Nanobody substitutions at a helical site on a hemerythrin-like protein

The target is a hemerythrin-like domain-containing protein from the fungal family Dacrymycetaceae, and the sequence used may be a single domain of it.

Target sequence: MNMSDSRWARVSDKLATFHGFLAAQLDATYDLADGTFQRRGMSLQTFISEVADFKRQLETHINTEARHIYPMLAQRMPAFTPGQRLSGAHGVVRRGVDGIESIIAKTTANPASYNGGELRQCIDSFRSTLYALFADELRELHPANMQRYWSLNEVIALPV

The site is mostly helical. It includes a largely nonpolar stretch around T17, F18 and F21, the polar Q25 and Q57, the acidic E50 and D53, and the basic R40 beside a loop carrying M42. The binder is a nanobody, numbered sequentially along its chain rather than by an antibody convention.

Starting nanobody: QVQLQESGGGLVQAGGSLRLSCAASGRTSDIKIMGWFRQAPGKEREFVAAIVLGVGYTKYVDSVKGRFTISRDNSKNTVYLEMNSLKPEDTAVYYCGAKKSYSGVYPLPGDVDYWGQGTQVTVSS

Here is the predicted structure of the unmutated complex.
């Protein structure tokens, strides 16, 4: 496909940056969850604070997509309409976010209850869906596909 | 390959304000996170604040929340730390740090790829 102007990739590049950040935070959280955080010099309190930061960033990203980005794109791009595959993946991820919040609350109330296997199992319940969502979003936002629905000036002006 | 240059340090009375700047030069396109650490005499270098470039997420150590603000000037590859309501315990050498990847649990000093030379901040009572 001819991608002669890099600005066609503006939206996909922006999302890929968010995807890279979120994936790195998820992977770090998963790797540390089994108590490895202690080897890195982190207290449980510090680790749970980092888990809360990750949860908040993931939640904010999914909410921004659902409330602002998807409705905007759905005006021309069918893949972003409610009830489609991409929107359904948000539901799975949001349930994972709720699960992480429950683990944070339980651990904060009773630190001795912390269970790294429980946290990993929660992440496992949505991780593959999240990564598939990331890939599917970038495929739909590929410059060649954007050219089917938008002018270059419209892509430049999209509020992402 | 990346050089970080801090500026803006100095002496200020308690309750006062300072603005630190960190200018990045060289191969700056690889930088993903920039931030500030500080080291008081006889203490270990500690995290102060960070900003995830491109994403805009900011993080602060609890002792500075509400008083310090980290921000970025995209056009100049410059990160700022606005420090308000300064206290004597904020006295330290402040270091700019940069990371080439999002990986690791930010904000450990061992995960920083590039350091500035530091700038002294002294808050008198």
């Amino acid at each position: 496909m001819n991608m002669s102007d890099s600005r066609w990739a503006r939206v996909s590049d922006k999302l890929a940056t968010f995807h890279g950040f979120l994936a790195a935070q998820l992977d770090a959280t998963y790797d540390l969850a089994d108590g490895t955080f202690q080897r890195r010099g982190m207290s449980l309190q510090t680790f749970i604070s980092e888990v809360a930061d990750f949860k908040r960033q993931l939640e904010t990203h999914i909410n921004t997509e659902a409330r602002h980005i998807y409705p905007m794109l759905a005006q021309r791009m069918p893949a972003f309409t409610p009830g489609q595959r991409l929107s359904g993946a948000h539901g799975v991820v949001r349930r994972g976010v709720d699960g992480i919040e429950s683990i944070i609350a339980k651990t904060t109330a009773n630190p001795a209850s912390y269970n790294g296997g429980e946290l990993r199992q929660c992440i496992d319940s949505f991780r593959s869906t999240l990564y598939a969502l990331f890939a599917d979003e970038l495929r739909e936002l590929h410059p060649a596909n954007m050219q089917r629905y938008w002018s270059l000036n419209e892509v430049i002006a999209l509020p992402v | 390959q990346v050089q970080l240059q801090e500026s803006g340090g100095g002496l200020v009375q308690a309750g006062g304000s300072l603005r630190l700047s960190c200018a990045a030069s060289g191969r700056t396109s690889d930088i993903k996170i920039m931030g500030w650490f500080r080291q008081a005499p006889g203490k270990e270098r500690e995290f102060v604040a960070a900003i995830v470039l491109g994403v805009g997420y900011t993080k602060y150590v609890d002792s500075v929340k509400g008083r310090f603000t980290i921000s970025r000037d995209n056009s100049k590859n410059t990160v700022y730390l606005e420090m308000n309501s300064l206290k004597p315990e904020d006295t330290a050498v402040y270091y700019c740090g940069a990371k080439k990847s999002y990986s690791g649990v930010y904000p450990l000093p061992g995960d920083v790829d590039y350091w500035g030379q530091g700038t002294q901040v002294t808050v008198s009572s």

Initially, nanobody CDR2 residues V52, V55 and Y57 and CDR3 residue Y102 surround target F21. Nanobody K59 forms salt bridges with target E50 and D53, and D111 with target R40. All structures and outcomes here are computed, not measured. Substitutions are always in the nanobody, and each round is compared with the reference, the best design so far.

Round 1 introduces G54A+V55I+S103T+Y106H. V55 packs against target T17, F18 and F21, while G54 grazes target K14 and T17, S103 target A24, and Y106 target E50. The modelled interface improves, and this variant becomes the reference. I55 keeps the same partners, A54 and T103 remain peripheral, and H106 hydrogen-bonds to target E50 and, through backbone, to R40. These bonds may help, but no single substitution can be credited.

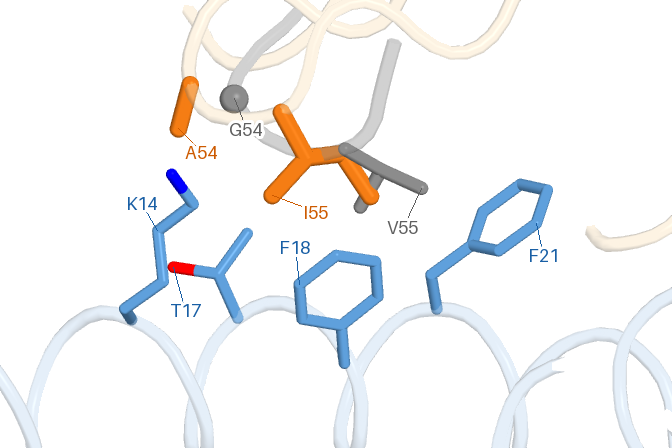
V55I and G54A near target K14, T17, F18 and F21, with old side chains gray, new ones orange and target residues blue. Throughout, dashed lines are the polar contacts of just the one model drawn; the text goes by what most predictions agree on, which may be fewer bonds.

Round 2 tests V52I+Y57V+T103D+G104D. V52 and Y57 rest on target F21, and Y57 also contacts Q57 and hydrogen-bonds to D53. T103 and G104 skim target A24 and A28, with G104 also near Q25 and E50. Predicted affinity falls sharply. The model cannot place the variant reliably; losing a ring and adding acids near target E50 are both possible causes.

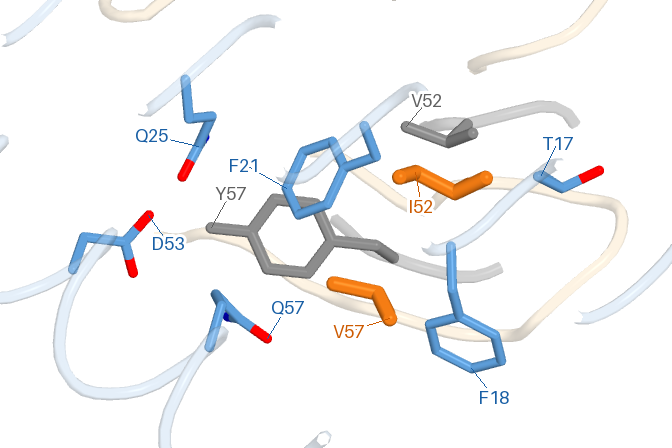
Y57V and V52I with target F21, D53 and Q57.

Round 3 makes P107L, replacing a CDR3 proline that only brushes target R40. The modelled interaction gets much weaker. L107 finds no consistent partner, V105 leaves target M42, and H106 loses its backbone bond to target R40. Proline probably holds the loop in a shape that serves its neighbors.

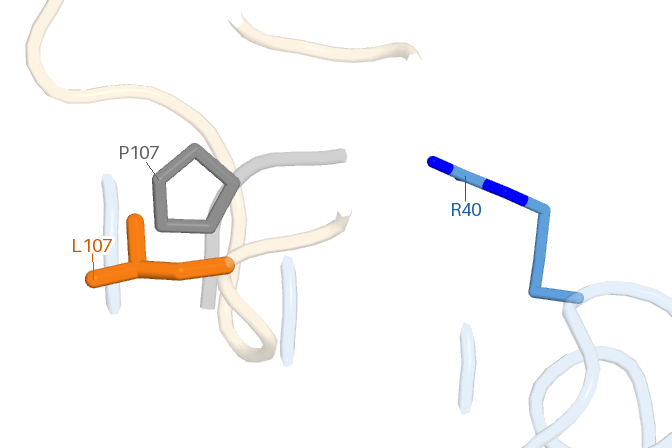
P107L beside target R40.

In round 4, Y57D replaces the tyrosine lying against target F21, Q57 and D53. The modelled interface deteriorates severely, and no dependable pose emerges. Aspartate offers little surface to target F21 and would probably repel D53.

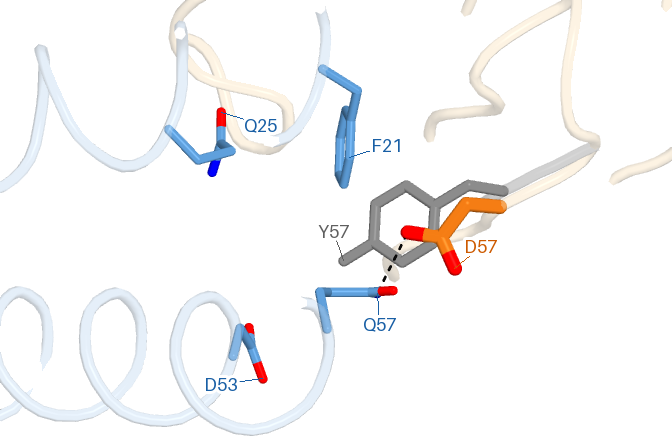
Y57D with target F21, Q25, D53 and Q57.

Round 5 tests Y102I, where the tyrosine covers target G20, F21 and A24. Predicted affinity falls steeply. I102 reaches only F21, while V105 loses target L32 and M42 and H106 its backbone bond to target R40. A broad ring may suit the flat helix surface at target G20 better than a branched chain does.

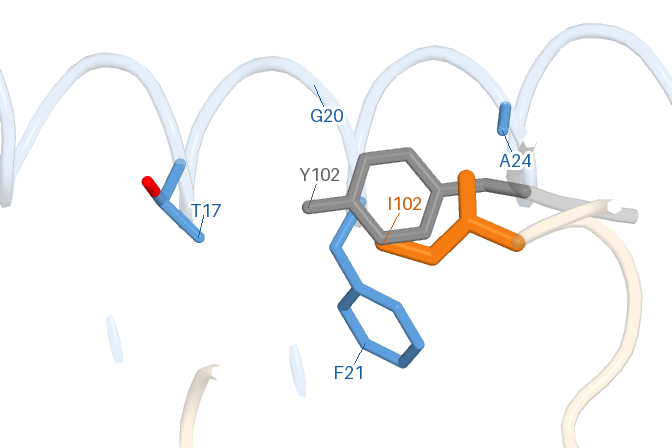
Y102I near target T17, G20, F21 and A24.

Round 6 introduces V105T at a valine packed against target L32, M42 and E50. The result is a much weaker modelled interaction. T105 sits against target F21 instead, and the backbone bond from H106 to target R40 disappears. Threonine resembles valine in shape, so its hydroxyl is the likely liability in this partly nonpolar spot.

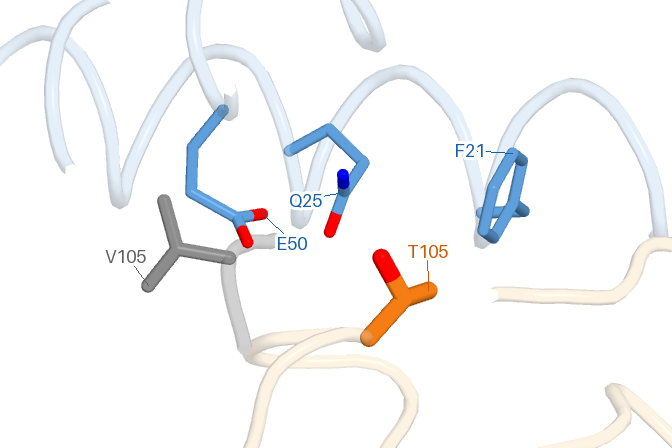
V105T with target F21, Q25 and E50, the old binder superposed on the new pose.

Round 7 makes the same exchange in CDR2, V52T, at a residue resting on target F21. Predicted affinity falls far below that of the reference, and the placement becomes uncertain. Burying a hydroxyl against a phenyl ring is probably costly.

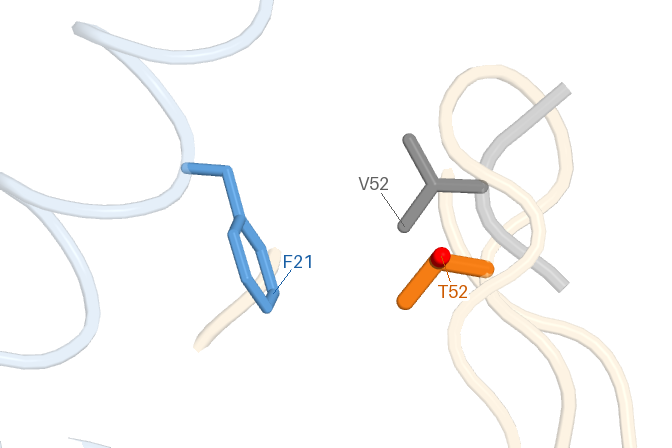
V52T beside target F21.

Round 8 tests Y57H, again at the tyrosine touching target F21, Q57 and D53. The modelled interface improves greatly, making this the new reference. H57 preserves both packing contacts and the hydrogen bond to D53, while I55 loses target T17. A polar ring appears to suit this position, though the contacts do not explain so large a gain.

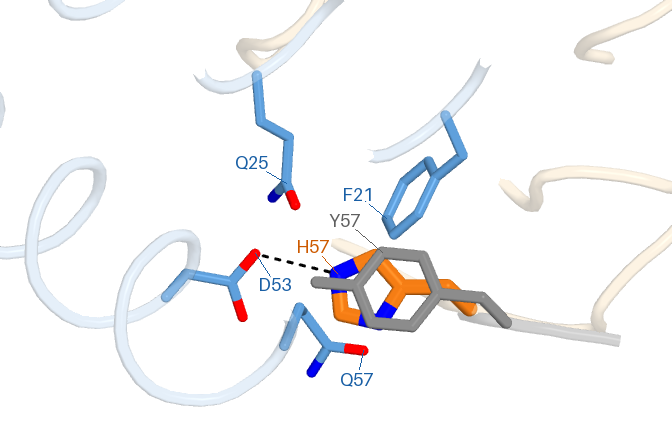
Y57H with target F21, Q25, D53 and Q57.

In round 9, G104V adds a side chain where glycine lightly touches target A24, Q25, A28 and E50. The modelled interaction gets stronger, and the substitution is carried forward. V104 packs on target F21, both V104 and Y102 form backbone hydrogen bonds with target Q25, and I55 and Y102 reach target T17. Valine may fill space and steady the loop, outweighing the lost contacts of H57, V105 and H106 with target D53, M42 and E50, respectively.

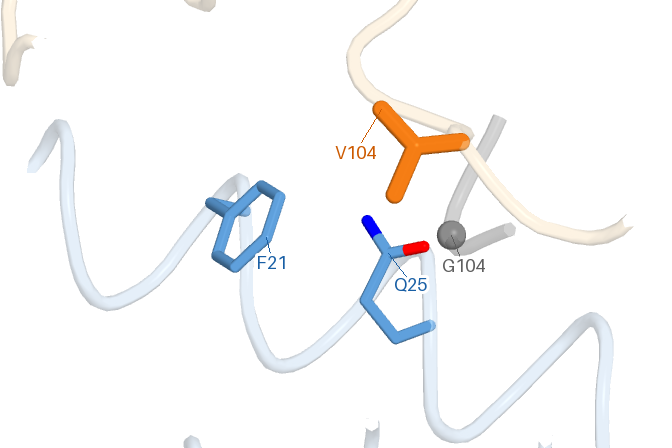
G104V near target F21 and Q25, the old binder superposed on the new pose.

Round 10 tests V105I, with the valine now against target A28 and E50. Predicted affinity is essentially unchanged, so the reference stays. I105 keeps both partners and adds target T29, suggesting room for a larger nonpolar group but little reward for it alone.

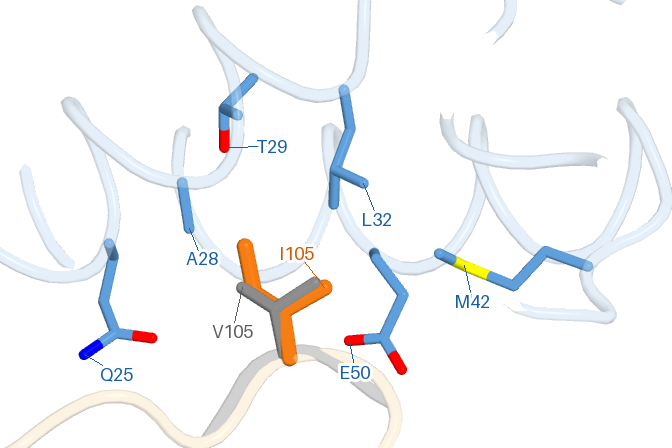
V105I among target Q25, A28, T29, L32, M42 and E50.

Round 11 introduces Y102G. Here the tyrosine packs on target T17, G20 and F21 and has a backbone bond to Q25. The modelled interface deteriorates markedly. G102 merely grazes target A24, and V104 loses its hold on target F21 and Q25. As in round 5, the ring seems to support neighboring CDR3 contacts as well as its own.

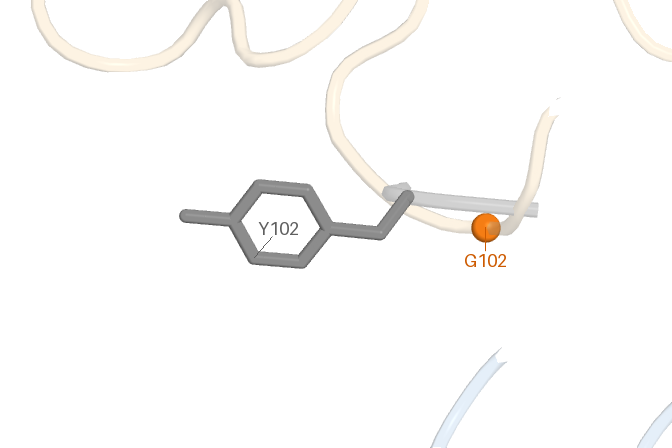
Y102G, with the old binder superposed on the new pose and no target residue close enough to draw.

Round 12 combines I55T+Y102R+L108I+D111E. I55 contacts target T17, F18 and F21, and Y102 target T17, G20, F21 and Q25; L108 packs on target R40, with which D111 forms a salt bridge. Predicted affinity falls substantially. E111 keeps the bridge, but T55 and R102 lose target T17, R102 also loses the Q25 bond, I108 hardly reaches target R40, and V104 leaves target F21. New hydrogen bonds from H57 to target D53 and V105 to target R40 do not compensate. Reduced packing is a plausible cause, though the four effects cannot be separated.

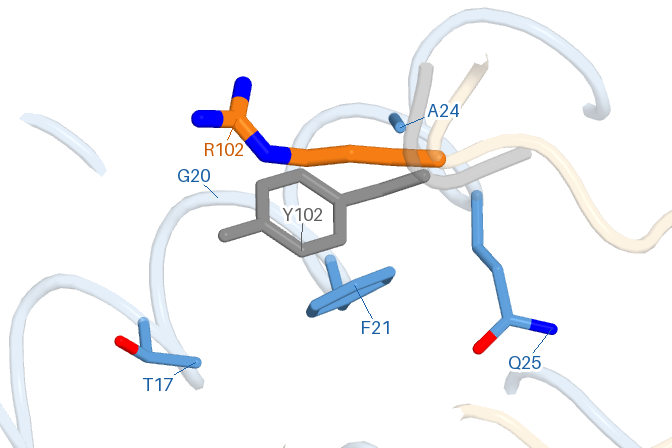
Y102R near target T17, G20, F21, A24 and Q25.

Round 13 makes L108N at the leucine lying against target R40. The modelled interaction becomes far weaker. N108 holds no stable contact, and H106 loses its backbone bonds to target R40 and E50. Leucine probably covers the aliphatic part of the arginine in a way that a polar amide cannot.

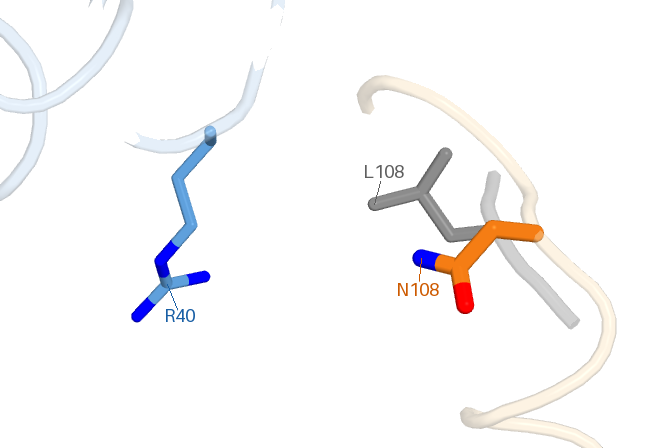
L108N beside target R40.

Round 14 tests A54W+Y102T+T103Y. A54 packs on target T17, Y102 engages target T17, G20, F21 and Q25, and T103 skims target A24, Q25 and A28. The modelled interface deteriorates sharply, leaving no trustworthy pose. Losing Y102 may be enough, given rounds 5 and 11, but the two bulky additions could also crowd the helix.

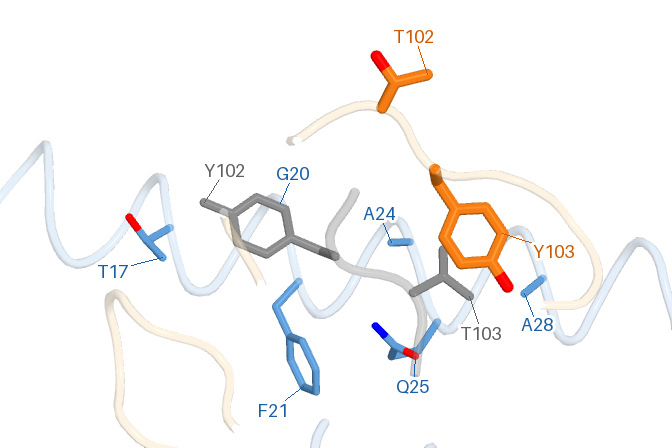
Y102T and T103Y near target T17, G20, F21, A24, Q25 and A28, the variant superposed on the earlier pose.

Round 15 introduces H57Y+V104I+V105I. H57 packs on target F21 and Q57 and hydrogen-bonds to the latter, V104 contacts target F21 and Q25, and V105 lies against target A28 and E50. Predicted affinity rises, and the variant becomes the reference. Y57 keeps the packing without the hydrogen bond, and I104 retains only the backbone bond to target Q25. I105 packs on target L32 and E50 and gains a backbone bond to R40. Since V105I alone is neutral and H57Y reverses an earlier gain, the benefit may depend on the combination.

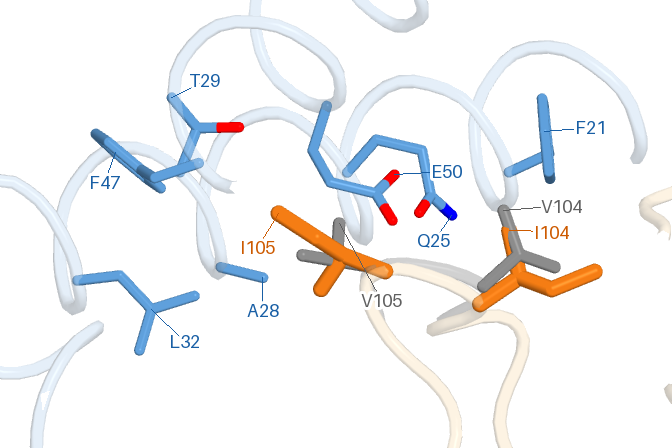
V105I and V104I among target F21, Q25, A28, T29, L32, F47 and E50.

The round 15 design is the best overall, with a confidently modelled interface and a predicted affinity far above that of the start. It carries G54A+V55I+S103T+G104I+V105I+Y106H.

Final nanobody: QVQLQESGGGLVQAGGSLRLSCAASGRTSDIKIMGWFRQAPGKEREFVAAIVLAIGYTKYVDSVKGRFTISRDNSKNTVYLEMNSLKPEDTAVYYCGAKKSYTIIHPLPGDVDYWGQGTQVTVSS

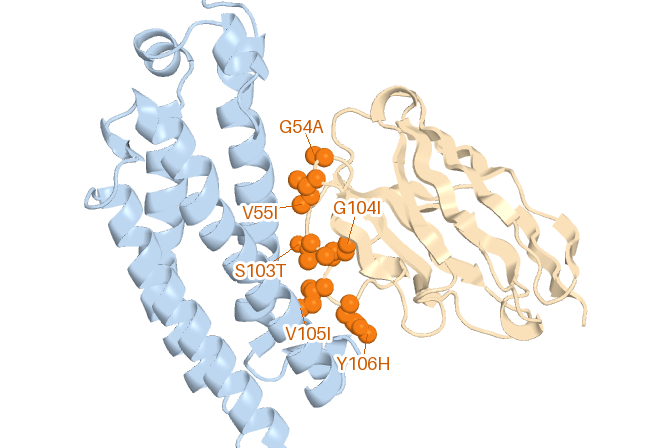
The whole final complex, with the target pale blue, the nanobody pale orange and side chains that differ from the start as orange spheres.

The predictions favor a binder that encloses target F21, using nonpolar side chains at nanobody positions 52 and 55, tyrosine or histidine at 57, and tyrosine at 102. They also favor valine or isoleucine at nanobody 104, whose backbone bonds to target Q25, and at 105, near target L32 and E50. Around target R40, the preferred arrangement is nanobody H106 for hydrogen bonding, P107 apparently for loop shape, L108 for packing and D111 for a salt bridge. Nanobody K59 pairs with target E50 and D53 in both the starting and final designs, although it is never varied. The models argue against small polar residues at nanobody 52, 105 and 108, an acid at 57, and replacing Y102 or P107.